# Fitting a nanobody to a GntR family regulator

How can a binder grip a surface where charged side chains, exposed backbone and nonpolar prolines lie side by side? This site on a DNA-binding GntR family transcriptional regulator from Nocardiopsis poses that problem. All structures and binding effects here are computed estimates that still await experimental testing.

Target sequence: MANTPEQPYLKVLNALRSAVDSGSLSPGDKYPSINELVKEHGVAPTTARRALTKLQEAGIAEPRHGIGWFVTVPPPPQATLEERVASLEVEVRELREQLDSRVS

Starting nanobody: QVQLVESGGGLVQPGGSLRLSCAASGSISRRSVMGWYRQAPGKQRELVAHINYNGNTYYADSVKGRFTISRDNAKNTVYLQMNSLKPEDTAVYYCNERRLILEPPPYLGFKWIQSWGQGTQVTVSS

The predicted pose of the binder on its target:
Amino acid sequence: MANTPEQPYLKVLNALRSAVDSGSLSPGDKYPSINELVKEHGVAPTTARRALTKLQEAGIAEPRHGIGWFVTVPPPPQATLEERVASLEVEVRELREQLDSRVS
Amino acid sequence: QVQLVESGGGLVQPGGSLRLSCAASGSISRRSVMGWYRQAPGKQRELVAHINYNGNTYYADSVKGRFTISRDNAKNTVYLQMNSLKPEDTAVYYCNERRLILEPPPYLGFKWIQSWGQGTQVTVSS
Repeated sequence: MANTPEQPYLKVLNALRSAVDSGSLSPGDKYPSINELVKEHGVAPTTARRALTKLQEAGIAEPRHGIGWFVTVPPPPQATLEERVASLEVEVRELREQLDSRVS
Repeated sequence: QVQLVESGGGLVQPGGSLRLSCAASGSISRRSVMGWYRQAPGKQRELVAHINYNGNTYYADSVKGRFTISRDNAKNTVYLQMNSLKPEDTAVYYCNERRLILEPPPYLGFKWIQSWGQGTQVTVSS
């Protein structure tokens, strides 16, 4: 057997990763379906799902029930609650300074 | 990080129309999403619509069929055409740009960089 279970999975994963990196799949675009990945790469459905699940674990894919898998549209980075609060406090301060300096 | 400047807000009667513009100071990334959020007094900021570099759009249910987001790549500008305006559309409308930056292979790490505009007031009232 020339291929191991890891090689087909990594081939799909790298192809999807490259599409996001190049921008041919932009944030919010739909990834190919499980069936399309099976046809395109000649892999089992579980292999295609594994690749999408790995991208989900990395935070750049999300499933939408009954519709498909999508390139993640900008969630905050996964951070501790404290880090998220600190980051939001800075952004709010900056926005308030911008609002205070405008005639609105 | 880009600078975003909104324009086109104002006072309009119910059923009227407005077109918001958001001009970006630099080239828009292929890995970016631009869009509009709004915040009414006493409420949380909510997503209205966004558009990615490839032209795929999303609309909040409350504005579907009434609002249209579009982009002009030559001008680095995103537009929000707002038709059939209602009093509940009254809010400050903010332009937002977020872009995805991936770490080089074999890593799957990423970061999002975002920018906000200053906001433009839309008031729908008789």

Residues are numbered sequentially along each chain, without an antibody numbering scheme. Every change is made in the binder, and each step builds on the running best and is compared with it.

## CDR2 and its neighbours

Q: Does N54D sacrifice predicted binding strength?

A: Yes, a great deal. In CDR2, N54 hydrogen-bonds to target D29 and the backbone of target S24. The variant has no reliable pose. Aspartate probably repels D29, and it lacks the amide's hydrogen-bond donor.

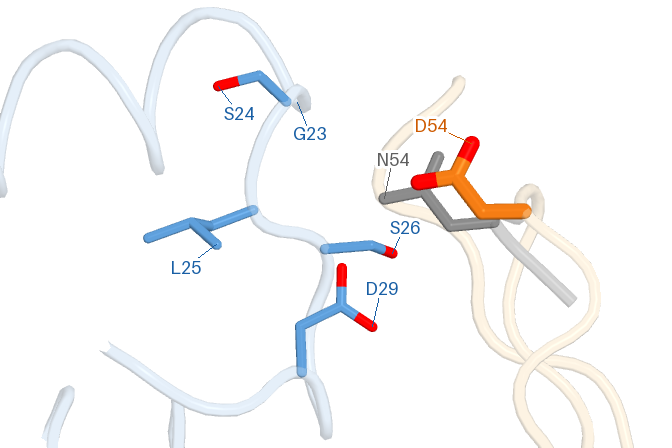
N54D laid onto the earlier pose near target S24 and D29, with the old side chain gray, the new one orange and target residues blue. These views use one predicted model apiece and draw its polar contacts as dashes; only those that persist from model to model count as bonds in the text.

Q: Rate N54R, L100D and L102I together as positive, negative or null for predicted affinity.

A: Strongly negative, with no dependable pose. In CDR3, L100 rests on target P27, and L102 on target R17, V20, D21 and I60. Aspartate puts charge at a nonpolar contact, isoleucine moves a branch, and arginine may be too long to replace N54. Any of these could be responsible.

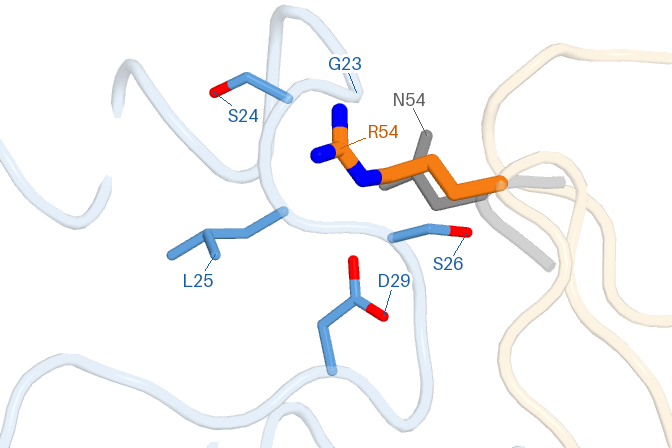
N54R laid onto the earlier pose near target S24 and D29.

Q: If you tried R31K, N52D and W112F, what would you anticipate for binding?

A: A steep predicted decline, and the placement becomes uncertain. R31 in CDR1 meets target D21, N52 in CDR2 hydrogen-bonds to target D29 and the P27 backbone, and W112 in CDR3 covers target P27, V73 and P74. An acid facing D29 and a smaller ring are both plausible causes.

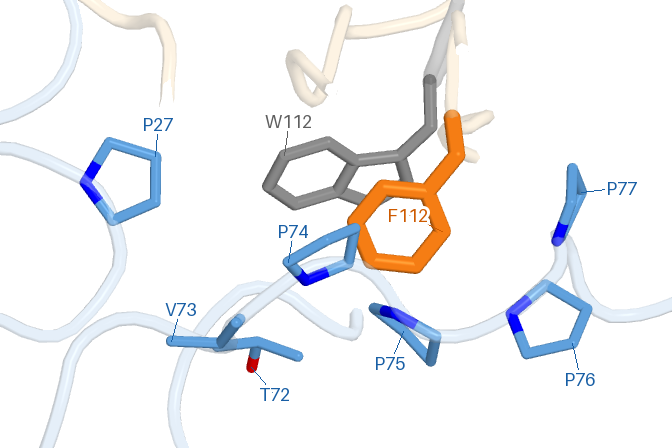
W112F laid onto the earlier pose near target P27, V73 and P74.

## Around target R17 and D29

Q: How does Y107D fare against the target compared with the running best?

A: It is predicted to fare better and becomes the running best. The pose shifts, but this CDR3 position keeps its backbone hydrogen bond to target R17. A negative charge may suit that basic neighbourhood, though no salt bridge appears and the contacts leave the gain unexplained.

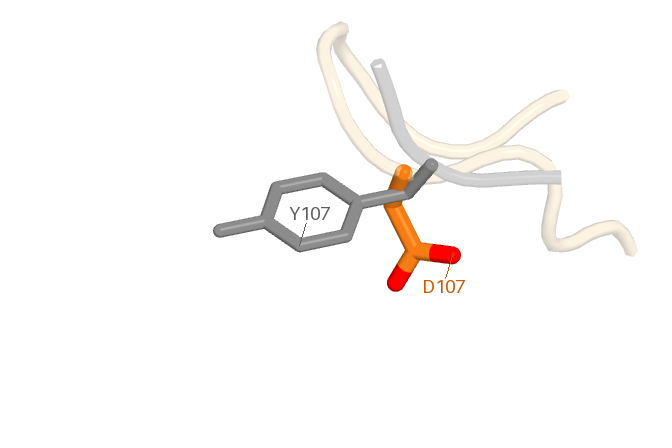
Y107D, with the old binder laid onto the new pose and no target residue close enough to draw.

Q: Does N54M cost predicted binding strength?

A: Yes, heavily, and no convincing pose emerges. Methionine cannot reproduce the hydrogen bond from N54 to target D29. With acidic, basic and nonpolar replacements all in much weaker models, the position seems to want a compact, neutral donor.

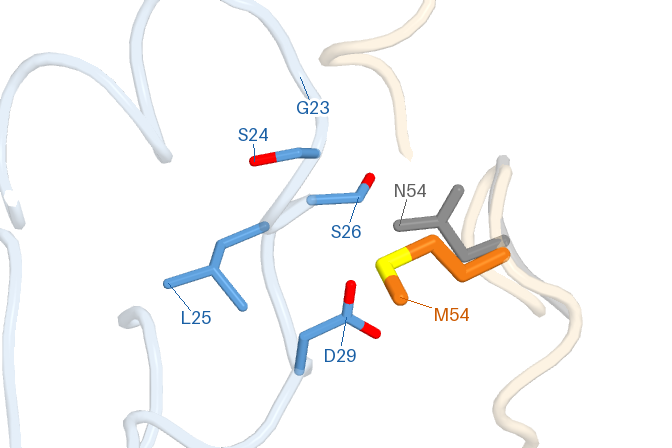
N54M laid onto the earlier pose near target S24 and D29.

Q: Is the combination H50F, D107P and F110W positive, negative or null for predicted affinity?

A: Negative. F50 in CDR2 still meets target V73, and P107 keeps the backbone bond to target R17. In CDR3, F110 lay on target A58, G59 and I60; W110 leaves G59, reaches R17 and L55, and hydrogen-bonds to D21. As the pose shifts, binder Q114 gains target P77, but L100 loses target P27, L102 loses V20, and E103 loses its bond to R17. The larger ring may crowd its neighbours, though removing D107 could also matter.

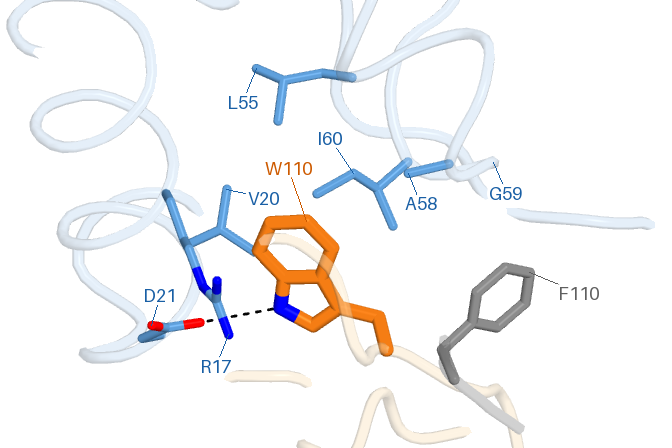
F110W among target R17, D21, L55, A58 and I60.

## CDR1 and the CDR3 packing surface

Q: What would you anticipate from R30S, L108M and W112F?

A: A large predicted decline, leaving no trustworthy pose. R30 in CDR1 lies against target G23, while L108 in CDR3 lies against target R17 and K54. Those contacts and the proline cover from W112 are all altered at once. W112F has now appeared in two much weaker variants, which suggests a role without proving one.

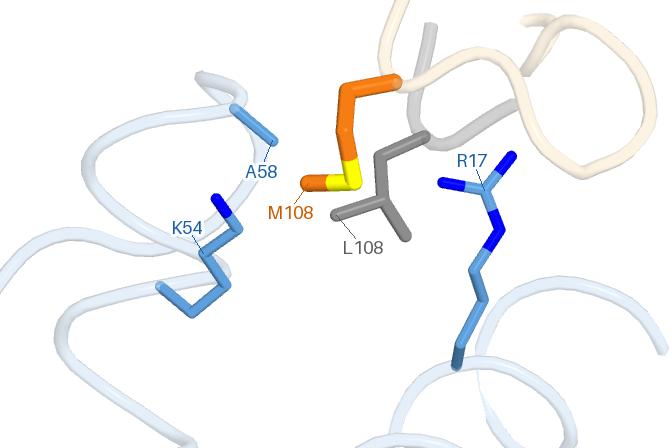
L108M laid onto the earlier pose near target R17, K54 and A58.

Q: How does R30K compare with the running best?

A: About equally in the prediction, and it is not kept. Lysine preserves both the contact with target G23 and the backbone hydrogen bond to target S26. Neither appears to need arginine's guanidinium group.

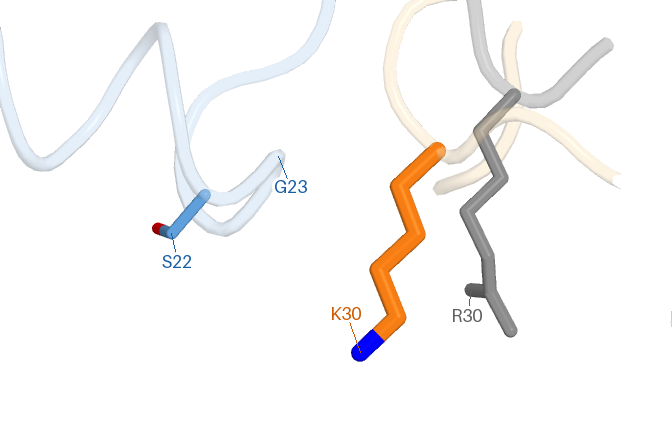
R30K beside target S22 and G23.

Q: Do R30K, R98M and F110Y together sacrifice binding strength?

A: No, predicted strength improves, and all three carry forward. K30 and Y110 keep their predecessors' contacts. In CDR3, M98 trades a hydrogen bond to the target P74 backbone for packing on P74 and P75, plausibly a good match for nonpolar rings. The pose shifts: binder R31 gains a salt bridge to target D21, Y53 gains a backbone bond to target S26, V33 moves from target V73 to P74, and H50 leaves V73. Since R30K alone made little difference, the other changes are likelier contributors, but neither is isolated.

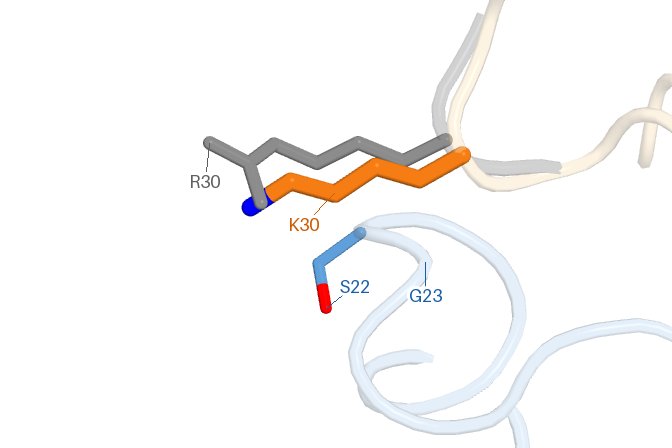
R30K beside target S22 and G23.

Q: Rate L108V for its effect on predicted affinity.

A: Negative. Leucine packs against target R17 and K54 and bonds to R17 through its backbone, whereas valine only grazes R17. Binder N56, M98 and L100 also lose contacts with target D29, P75 and P27, respectively. Valine is probably too short to reach the nonpolar stems of the two basic side chains.

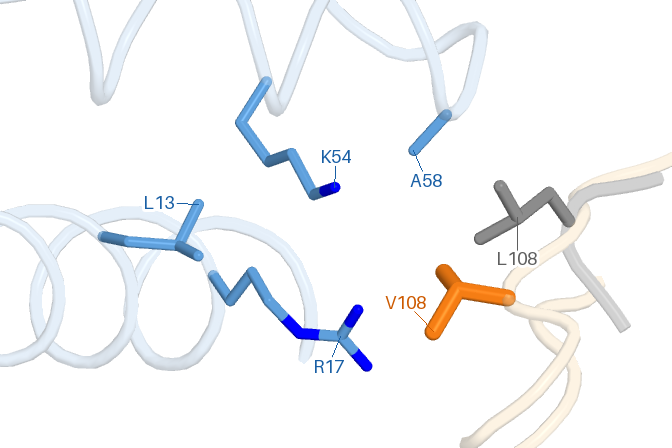
L108V near target R17, K54 and A58.

Q: If you tried K30R, V33S and Y110L, what would you expect for binding?

A: A sharp predicted decline. R30 keeps the same contacts, but S33 in CDR1 loses target P27 and L110 loses target A58. The backbone bonds from binder D107 and L108 to target R17 also disappear. Given the earlier tolerance at position 30, reduced packing at 33 or 110 is the likelier cause.

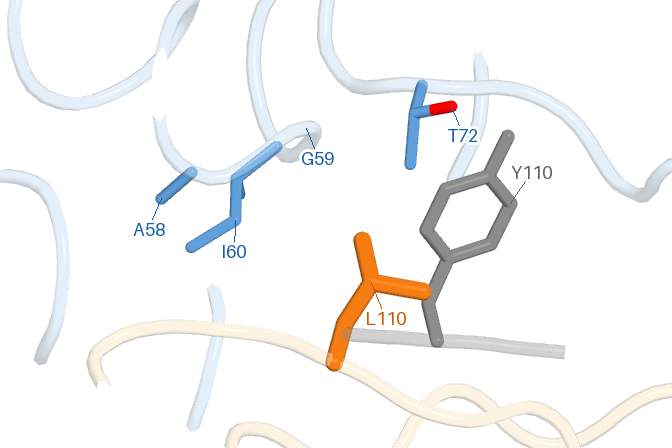
Y110L beside target A58, G59 and I60.

## The rim and the patch at target I60

Q: How does Q114E fare?

A: Better, by prediction, so it joins the running best. Neither side chain makes a lasting target contact from this CDR3 position. Binder H50 regains target V73, while R31 loses a bond to the target D21 backbone and M98 loses target P75. These contacts offer no clear explanation.

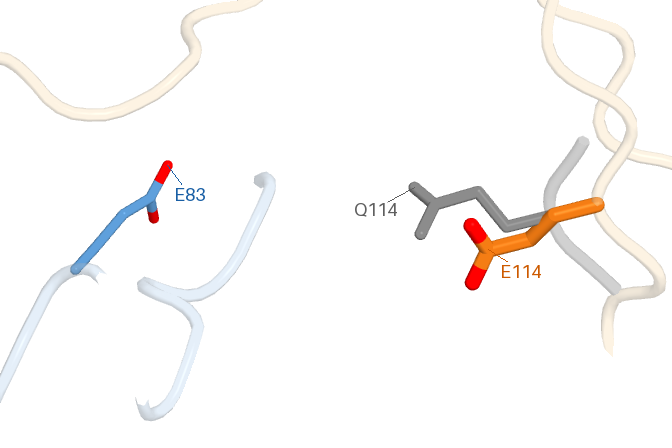
Q114E with target E83.

Q: Does S32G give up any binding strength?

A: No, predicted strength is roughly preserved, and the running best stands. S32 in CDR1 only brushes target S26 and P27, so its side chain probably contributes little; glycine still brushes S26. Binder L108 gains target A58 but loses its backbone bond to R17.

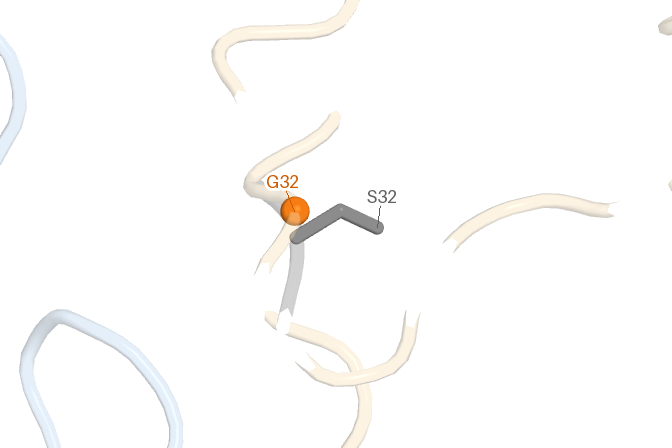
S32G, with no target residue close enough to draw.

Q: Rate S32E, L102D and Y110N together for predicted affinity.

A: Strongly negative. E32 stays peripheral, but D102 gives up all of leucine's packing on target R17, V20, D21 and I60. N110 hydrogen-bonds to the target G59 backbone yet loses I60. Binder N54 gains bonds to the target backbone, while H50, N54 and L100 lose packing. Polar groups probably cannot replace the nonpolar cover over I60, though the changes are not tested separately.

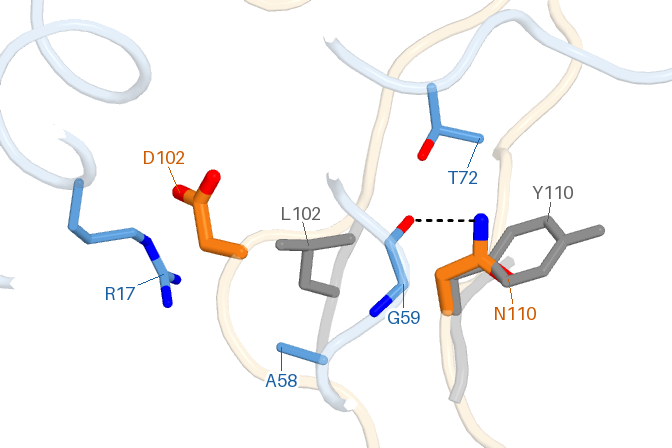
Y110N and L102D near target R17, A58 and G59, with the old binder laid onto the new pose.

Q: What outcome would you anticipate from R31K, Y53F and Y110I?

A: Essentially no predicted change, and they are not adopted. K31 preserves the salt bridge to target D21, and I110 holds target I60 while leaving G59. F53 in CDR2 loses the backbone bond to target S26. Binder D107 and L108 lose their bonds to target R17 too, so those bonds seem dispensable in this setting.

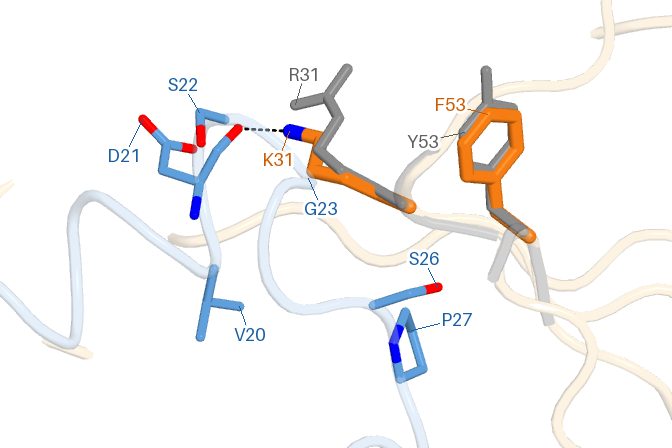
R31K and Y53F near target D21, S26 and P27.

Q: How does the variant with S32H, G109Y and Y110W compare?

A: It is predicted to fare far worse. H32 remains marginal, and Y109 in CDR3 loses glycine's faint contact with target R17. W110 adds packing on target T72 and hydrogen bonds to the A58 and G59 backbone. Binder R31 and N54 also gain contacts, while H50 loses target V73 and L108 its bond to R17. Replacing a flexible glycine or enlarging position 110 may strain the loop, but the contacts do not settle it.

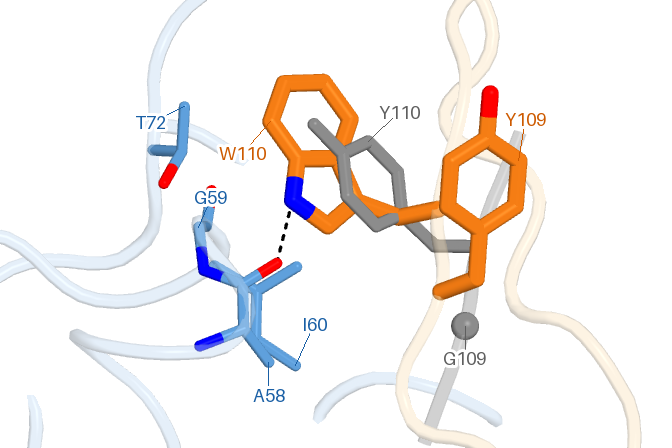
Y110W and G109Y near target A58, G59, I60 and T72.

## The whole interface

The best design carries R30K, R98M, Y107D, F110Y and Q114E. It is predicted to bind far better than the start, with a confidently modelled interface.

Final nanobody: QVQLVESGGGLVQPGGSLRLSCAASGSISKRSVMGWYRQAPGKQRELVAHINYNGNTYYADSVKGRFTISRDNAKNTVYLQMNSLKPEDTAVYYCNEMRLILEPPPDLGYKWIESWGQGTQVTVSS

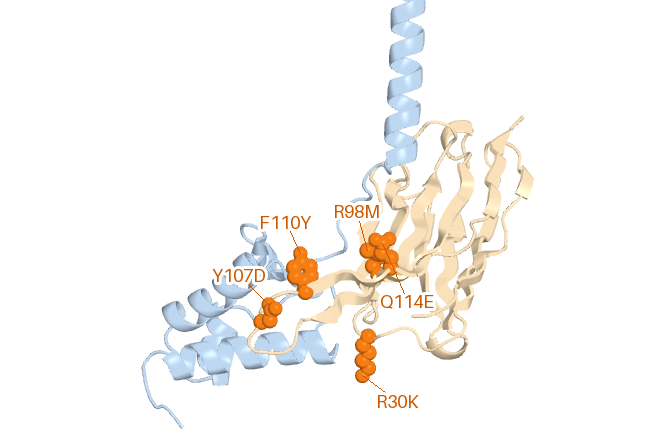
The final complex, with the target pale blue, the binder pale orange and side chains that differ from the start as orange spheres.

At target D29, the predictions favor neutral hydrogen-bond donors: binder N52, N56 and especially N54. At target D21, they favor a positive side chain at binder position 31, and either arginine or lysine appears to serve.

The target's P27 and its T72 to P75 stretch suit nonpolar cover from binder V33, M98, L100 and W112. Target V20 and I60 suit binder L102, with tyrosine, phenylalanine or isoleucine at 110 also covering I60. These preferences come from combined changes and remain tentative. Evidence is more direct for leucine at 108, reaching target R17 and K54, and for acids at 107 and 114, although why the acids help is unclear.

The predictions argue against replacing N54, shortening L108 or putting polar groups into the nonpolar patches. They also suggest caution with tryptophan at 110, where added contacts come in designs modelled to bind more weakly.